# Tuning a minibinder against a Ferrovibrio thioesterase

The starting design was a 65-residue minibinder modelled against a thioesterase from Ferrovibrio. All structures and outcomes here were computed rather than measured, with each sequence change judged by how a predicted interface responded.

Target sequence: MTEKYIETLRMMTQAWQCDHLGHVNVSFYMGWLGDAAFAMGAMHGWPREQMLAEQAGVAAVKAEVDYQAELRGGDMVRMESTVESIAERKIVFRHRLIRVGDEKLAMTARLTGVCIDLVKRRSRPFPQNFVARIVETFGIKPVAPKEAAA

Starting binder: GEIRTSTIKIVFETDNGEYVLTIKIERTDDHLRVVKSLDDELIEKIVDGKFDDFLDFLEKFFFLF

Co-folded model of the target and the binder:
């Protein structure tokens, strides 16, 4: 059984990202998770320009991160990402950060995001084409909202 | 190795009540697990659009994009 992951980021770590022991500060890993989520939008019909035009964003309401190996400056890393579930206004991403040289798993993450109307300051639905593209790429079914008034 | 666990709760008081962000950190010799989460009831209110001061509250959290 295989879960489909796609590459969302590939980069070299830098010496300026490291502490005095030569280890990449884990605060940078959170930025890379944000970049990966942005890439998922861009790859699935919801690029940055469209998000800005819609005045929309995705806010993390839960993040579960496992840091499993340290990175040093000059390490080549890649991020692989998938979608665990997608609903009208909520998405759950899964990510893994891999050191390219030895394929060591440096970090895994599960992030729960909510689509936000930045003007109205409340949740909104994801664009339907984004949902459709995510469903197609990862072979998952959207989670239907359950409401008493239906 | 031993598992060391730390929990940090950040409480925000607003006109609509109290919100809690929980950060749990679990550390062993070769593994660090960090969980940052709003409670499940609050997450459901946010998803349902029943939370008018949401962005003011979430400026203290991270955005995905």
């Amino acid at each position: 059984m295989t879960e489909k992951y796609i590459e969302t980021l590939r980069m070299m770590t830098q010496a300026w990202q490291c502490d005095h022991l030569g280890h990449v500060n884990v605060s940078f890993y959170m930025g890379w998770l944000g970049d990966a989520a942005f890439a998922m939008g861009a790859m699935h019909g919801w690029p940055r320009e469209q998000m800005l035009a819609e005045q929309a964003g995705v806010a993390a309401v839960k993040a579960e991160v496992d840091y499993q190996a340290e990175l040093r400056g000059g390490d080549m890393v890649r991020m692989e990402s998938t979608v665990e579930s997608i609903a009208e206004r909520k998405i759950v991403f899964r990510h893994r950060l891999i050191r390219v040289g030895d394929e060591k798993l440096a970090m895994t993450a599960r992030l729960t995001g909510v689509c936000i109307d930045l003007v109205k300051r409340r949740s909104r639905p994801f664009p339907q084409n984004f949902v459709a593209r995510i469903v197609e790429t990862f072979g998952i079914k959207p989670v239907a909202p359950k409401e008493a008034a239906a | 190795g031993e598992i060391r666990t730390s929990t940090i709760k950040i409480v925000f008081e607003t006109d609509n009540g109290e919100y809690v962000l929980t950060i749990k950190i679990e550390r062993t010799d070769d593994h660090l697990r960090v969980v940052k989460s709003l409670d499940d009831e609050l997450i459901e209110k946010i998803v349902d659009g029943k939370f008018d001061d949401f962005l003011d509250f979430l400026e203290k959290f991270f955005f995905l994009f």

The binder's third strand ran alongside a target strand, where Leu32, Val34, Lys36 and Leu38 made backbone hydrogen bonds with the target's Tyr67, Val65, Ala63 and Val61. The binder's two helices and their connecting loop covered the target's Val114, Ile116 and Arg121 to Ser123. Its tail ended in Phe65, nestled against the target's Ala37, Phe38 and Val58.

Each variant was built on the best design so far, called the template, and compared with it. Residues belong to the binder unless identified as the target's.

## Thr28→Lys + Phe54→Ala

This pair was predicted to boost binding. Position 28, in the second strand, made no lasting target contact before or after. In the second helix, Phe54 had leaned on the target's Ile116, whereas Ala54 and its neighbor Leu55 formed backbone hydrogen bonds with target Arg121. Leu58 also reached target Ala59, and Glu44 gained a salt bridge to target Lys146.

Removing the ring may have let the helix settle closer, though neither substitution was tested alone. Both were carried into the new template.

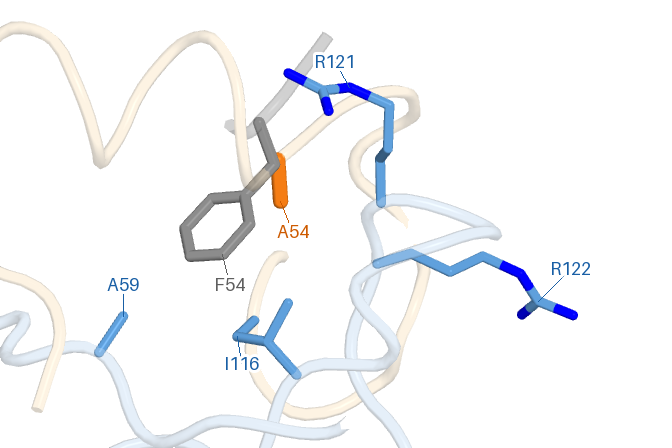
Phe54→Ala near target Ala59, Ile116, Arg121 and Arg122, with the old side chain gray, the new one orange and target residues blue. Each close-up shows one of several predicted models, with close polar atoms joined by dashes; the discussion ignores those that don't recur across predictions.

## Ile46→Trp + Phe51→Leu

The modelled interaction got much weaker, and the template was kept. In the first helix, Ile46 had rested on target Val114; tryptophan met target Val61 and Ile116 instead. Loop residue 51 lost its faint contact with target Arg122. Backbone hydrogen bonds from Gly49 to target Ser123 and from Ala54 to target Arg121 disappeared, suggesting that the bulky indole displaced the neighboring loop.

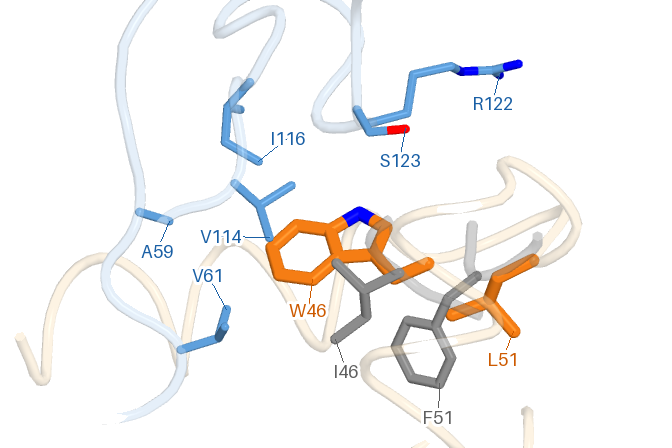
Ile46→Trp + Phe51→Leu with target Val61, Val114, Ile116, Arg122 and Ser123.

## Leu38→Trp + Glu44→Gln

Predicted binding was essentially unchanged, so neither substitution was adopted. At the end of the third strand, Trp38 preserved leucine's backbone bond and side-chain contact with target Val61. Neutral Gln44, in the first helix, gave up the salt bridge to target Lys146. Unless the effects cancelled, position 38 had room for a larger hydrophobic group and the bridge mattered little.

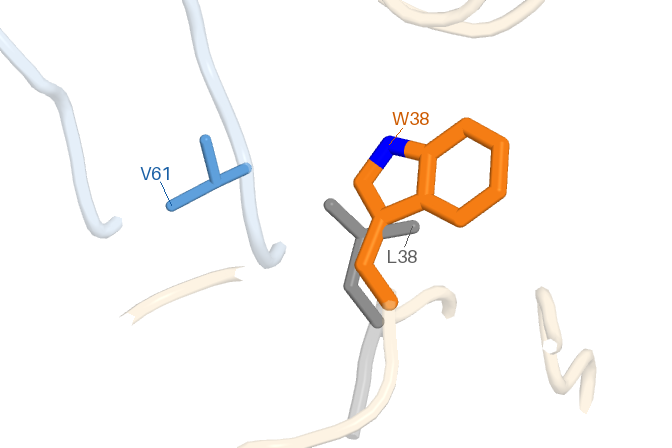
Leu38→Trp beside target Val61.

## Val35→Leu + Leu58→Phe

Together these were predicted to diminish binding and were dropped. Leu35, in the third strand, added target Lys62 to valine's contact with target Glu64. Phe58, in the second helix, added target Ile116 to leucine's contacts with target Ala59 and Val61. However, Arg33 lost its salt bridge to target Glu64, and Glu44 its bridge to target Lys146. The extra bulk may have disturbed the surrounding fit.

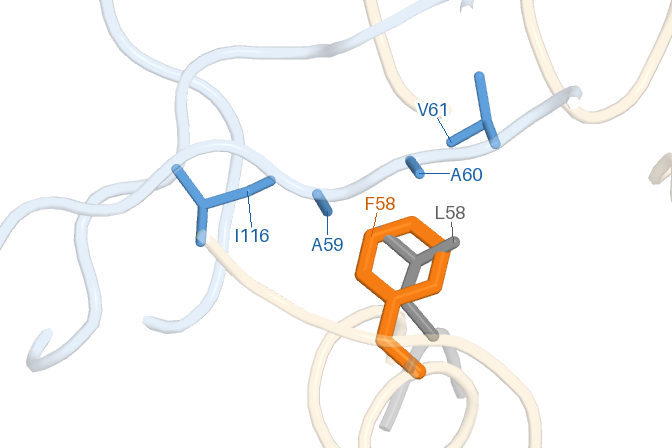
Leu58→Phe among target Ala59, Ala60, Val61 and Ile116.

## His31→Met + Val35→Trp

The modelled interaction weakened, leaving the template in place. Both third-strand positions kept their partners, with Met31 against target Gln68 and Trp35 against target Glu64. Asp40 even gained a salt bridge to target Lys62. The contacts did not explain the decline, although large greasy side chains may suit this polar surface poorly.

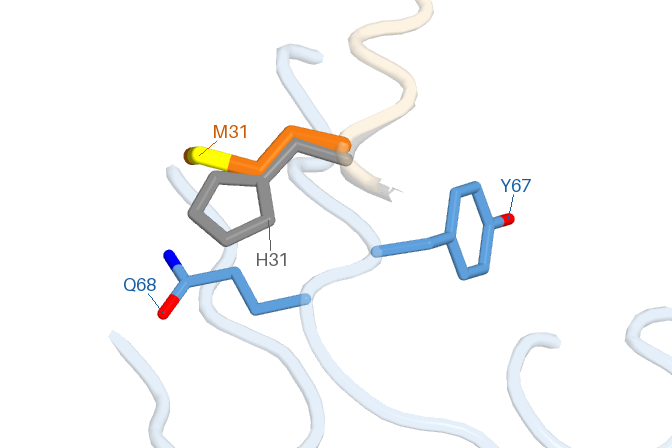
His31→Met next to target Tyr67 and Gln68.

## Glu44→Asp + Asp48→His + Asp53→Ala

This variant was predicted to bind less well and was set aside. In the first helix, Asp44 retained the bridge to target Lys146, while His48 traded a glancing contact with target Ser123 for target Lys146 and Glu147. In the loop, Ala53 lost aspartate's light touch on target Arg121, and the backbone bonds from Ala54 and Leu55 to that arginine vanished. Removing negative charge near a basic patch may have contributed.

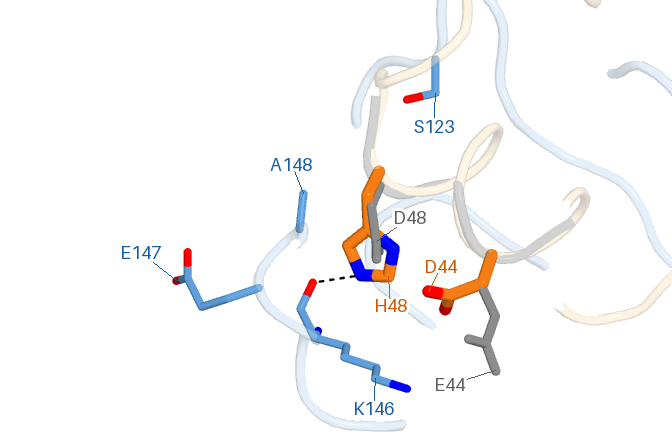
Asp48→His + Glu44→Asp with target Ser123, Lys146, Glu147 and Ala148.

## Arg33→Asn + Gly49→His

Predicted binding fell, and the template stood. From the third strand, Arg33 had formed salt bridges with target Glu64 and Asp66, but short, neutral asparagine only grazed the target strand. Gly49 in the loop had bonded to target Ser123 through its backbone; histidine lay against and hydrogen-bonded to target Arg122 and Ser123. Those additions may have been too little to offset the lost charge pairing.

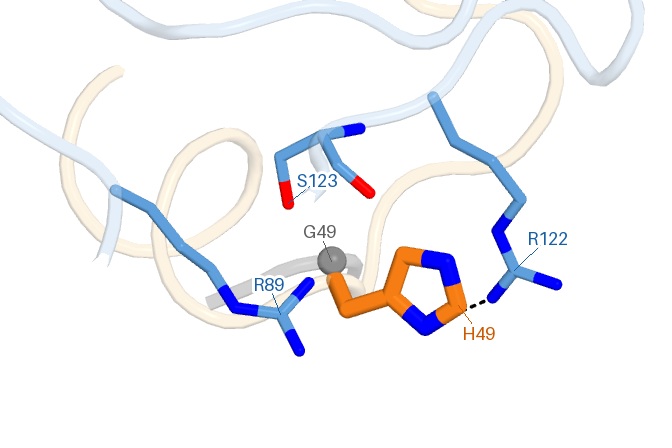
Gly49→His near target Arg89, Arg122 and Ser123.

## Leu32→Val + Ala54→Ser + Phe63→Tyr

The modelled interaction stayed about level, and none of these was retained. Val32 preserved the strand pairing and packing with target Tyr67, while Ser54 only brushed target Arg121. In the tail, Phe63 had touched target Met30 and Ala60 and shared a backbone bond with the latter; tyrosine lay against target Leu118 instead. The tail seemed able to rearrange at little net cost.

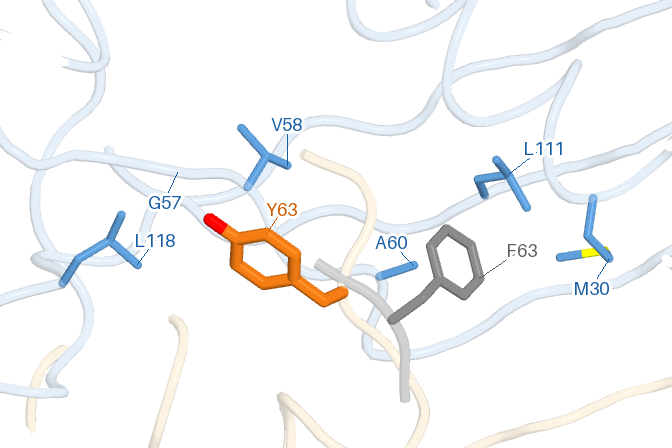
Phe63→Tyr with target Met30, Val58, Ala60, Leu111 and Leu118.

## Lys36→Gln + Ser37→Asp + Leu38→Asn

These third-strand substitutions were predicted to diminish binding sharply and were discarded. Gln36 kept the backbone bond to target Ala63, and Asp37 added a salt bridge to target Lys62. Asn38 hydrogen-bonded to the backbone of target Val61 but lost leucine's backbone pairing and hydrophobic contact there. Since tryptophan had been tolerated at 38, the polar replacement was a plausible cause, though it was not isolated.

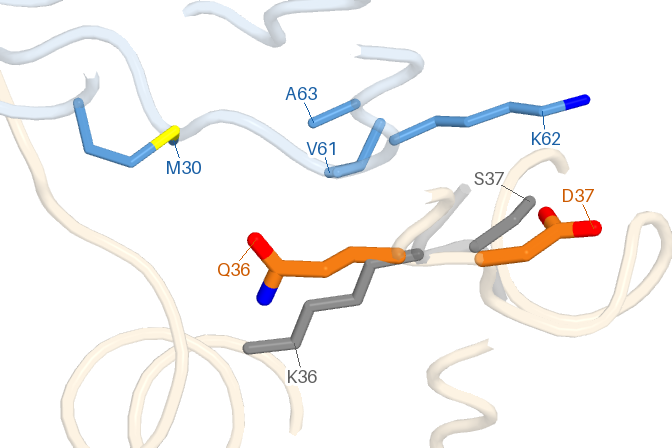
Lys36→Gln + Ser37→Asp with target Met30, Val61, Lys62 and Ala63.

## Asp29→Pro + Phe51→Val + Phe62→Met

The modelled interaction got stronger, and this variant became the template. Pro29, like the aspartate before it, sat in a loop without steady target contact. Val51 skimmed target Arg121 as well as Arg122. In the tail, Met62 kept phenylalanine's contacts with target Ala60, Val61 and Lys62, while Phe63 newly reached target Leu111.

Flexible methionine may have eased the tail's fit, or proline may have stiffened its loop. The gain came even though Ala54 and Leu55 lost their backbone bonds to target Arg121, so those bonds appeared dispensable.

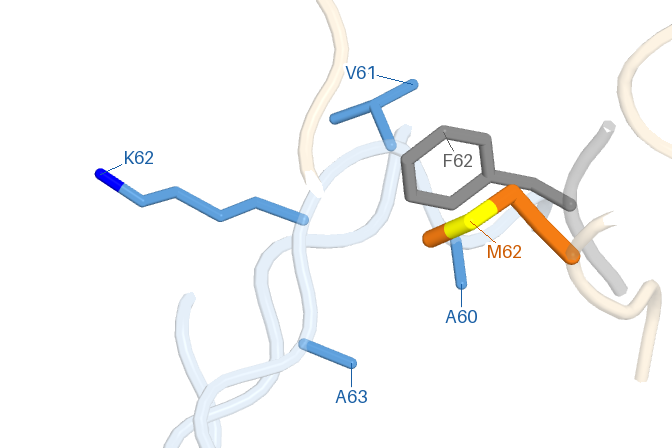
Phe62→Met against target Ala60, Val61, Lys62 and Ala63.

## Ile8→Thr + His31→Ser

Predicted binding held steady, and so did the template. Position 8, in the first strand, had no lasting target contact in either form. His31 had hydrogen-bonded to target Asp66 and touched target Gln68, whereas serine made only marginal contact with target Tyr67 and Gln68. The histidine's hydrogen bond apparently added little.

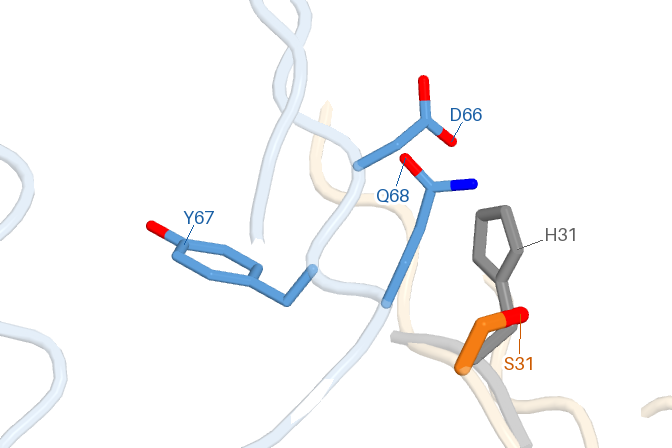
His31→Ser beside target Asp66, Tyr67 and Gln68.

## Glu26→Ile + Asp39→Glu + Leu58→Ile

This combination was predicted to diminish binding and was not kept. Position 26 in the second strand and position 39 in a loop lacked steady target contacts before and after. In the second helix, Ile58 touched target Ala59 in place of Val61, and Glu59 gained a salt bridge to target Arg121. These small shifts offered no clear explanation.

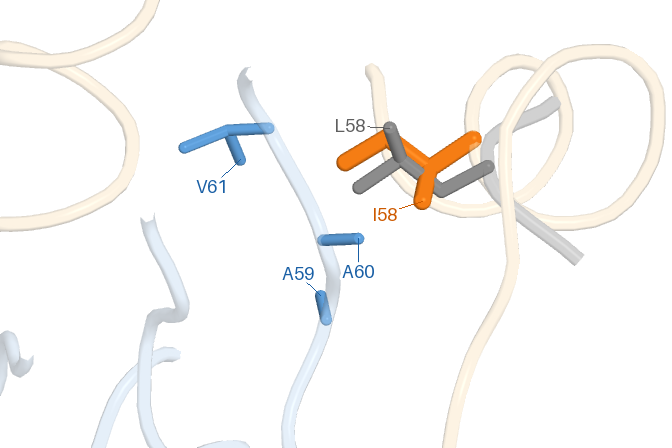
Leu58→Ile near target Ala59, Ala60 and Val61.

## Asn16→Asp + Tyr19→Val + Leu58→Ile

A weaker modelled interaction ruled this variant out. Neither loop position 16 nor second-strand position 19 engaged the target. Ile58 kept target Val61 and added target Ala59 and Ile116, while Asp53 took over from Asp56 in pairing with target Arg121. In the tail, Phe63 left target Leu111 and Leu64 left target Val58. Looser tail packing, or an indirect effect on the binder's fold, could have been responsible.

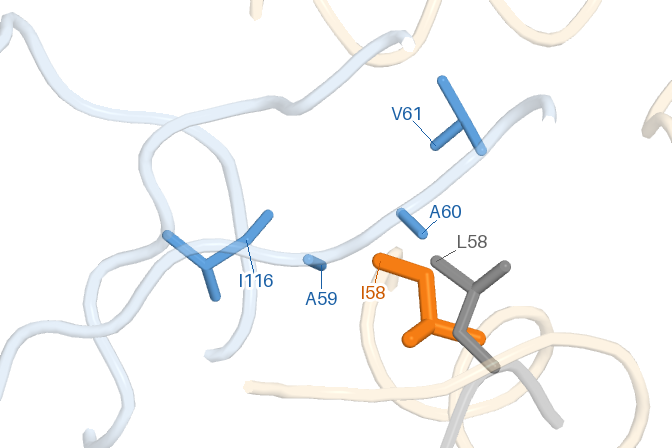
Leu58→Ile with target Ala59, Ala60, Val61 and Ile116.

## Ile46→Phe + Leu55→Asn + Phe65→Met

These substitutions lowered predicted binding, so the template remained. Phe46 spread from target Val114 onto Val61 and Ile116, but polar Asn55, in the second helix, lost leucine's contact with target Ile116. The terminal Phe65 had fitted among target Ala37, Phe38, Val58 and Phe93. Methionine retained only target Phe38 and lost the backbone bond to target Val58. The thinner hydrophobic packing at 55 and 65 probably hurt.

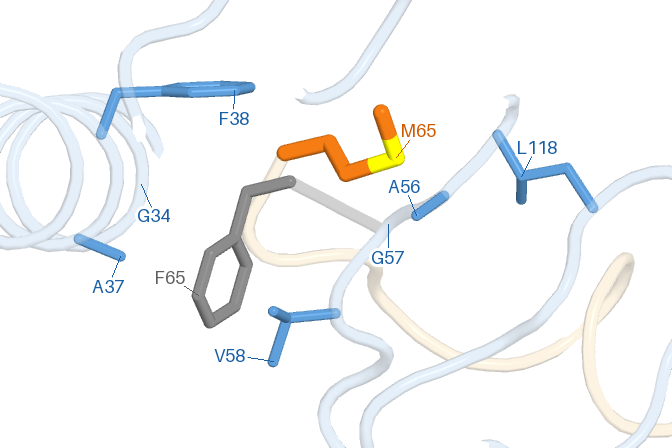
Phe65→Met with target Gly34, Ala37, Phe38, Val58 and Leu118.

## Arg33→Tyr + Leu64→Gln + Phe65→Ile

The modelled interaction got weaker, and the variant was passed over. Tyr33 hydrogen-bonded to target Glu64 but could not replace arginine's salt bridges. In the tail, Leu64 had covered target Gly57, Val58, Ala59 and Leu118, whereas glutamine scarcely reached target Val58. Ile65 kept the backbone bond but left target Ala37 and Phe38 for Ala60 and Leu111. Any of these changes could have caused the drop.

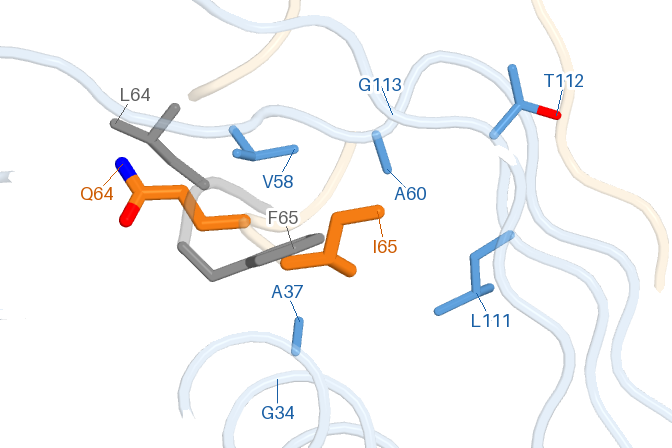
Phe65→Ile + Leu64→Gln with target Ala37, Val58, Ala60 and Leu111.

## Asp15→Glu + Leu58→Ile

Predicted binding showed no real change, and the template was retained. Loop position 15 remained without steady target contact. Ile58 again exchanged target Val61 for Ala59, and Glu59 paired with target Arg121. With only a conservative partner substitution, isoleucine looked roughly neutral, which suggested that the earlier Ile58 variants suffered from their other substitutions.

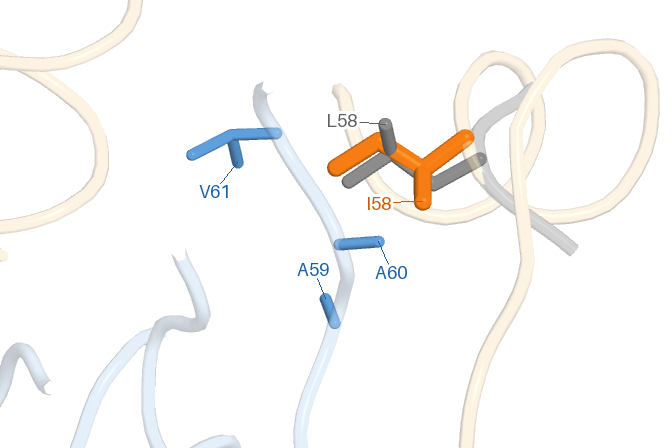
Leu58→Ile alongside target Ala59, Ala60 and Val61.

## Gly49→Ala + Asp52→Glu + Leu58→Lys

This set was predicted to diminish binding and was not adopted. In the loop, Ala49 kept the backbone bond to target Ser123 but lost glycine's bond to target Arg122. Glu52 lost aspartate's salt bridge to that arginine despite carrying the same charge, hinting that side-chain length mattered. Lys58 gave up contact with target Val61, as might be expected of a charged residue facing a hydrophobic patch.

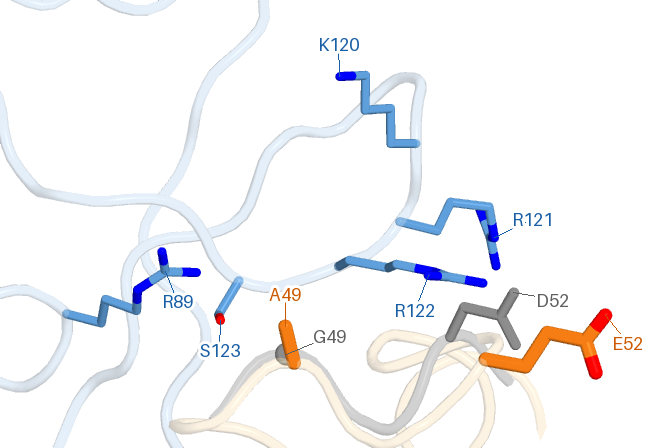
Gly49→Ala + Asp52→Glu with target Arg89, Lys120, Arg121, Arg122 and Ser123.

## The resulting design

The best design carried Thr28→Lys + Asp29→Pro + Phe51→Val + Phe54→Ala + Phe62→Met. It was predicted to bind better than the start, with a confidently modelled interface.

Final binder: GEIRTSTIKIVFETDNGEYVLTIKIERKPDHLRVVKSLDDELIEKIVDGKVDDALDFLEKFMFLF

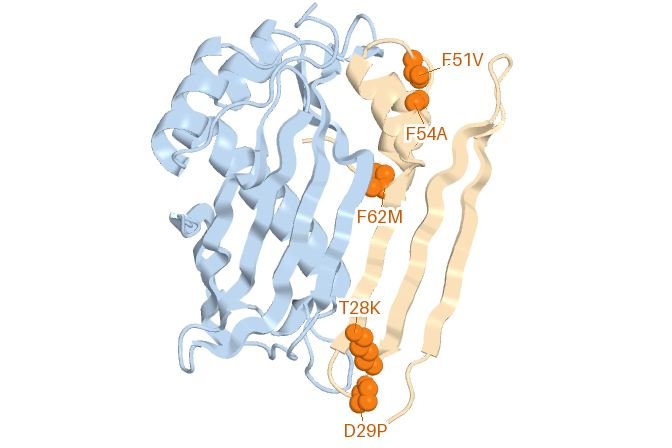
The whole final complex, with the target pale blue, the binder pale orange and side chains that differ from the start shown as orange spheres.

## What this target wants from a binder

Because substitutions always came in groups, preferences at single positions remain inferences. The predictions favored a strand paired with the target's Val61 to Tyr67 through binder positions 32, 34, 36 and 38. That strand did best with arginine at 33 facing target Glu64 and Asp66, a compact valine at 35 and a hydrophobic residue at 38.

Over the target's Val61, Val114 and Ile116, the predictions favored moderate aliphatic side chains: Ile46, Leu55 and leucine or isoleucine at 58. Gly49 and Asp52 suited target Arg122 and Ser123, while both improvements included trimming a nearby phenylalanine, at 54 or 51. The favored tail was hydrophobic, with Met62, an aromatic residue at 63, Leu64 and a terminal Phe65 reaching target Phe38 and Phe93.

The predictions argued against aromatic bulk at 46, larger residues at 35 or 49, loss of the charge at 33, and polar side chains at 38, 55, 58 or 64. New contacts often appeared in variants with weaker predicted binding, so each addition is best weighed against what it displaces.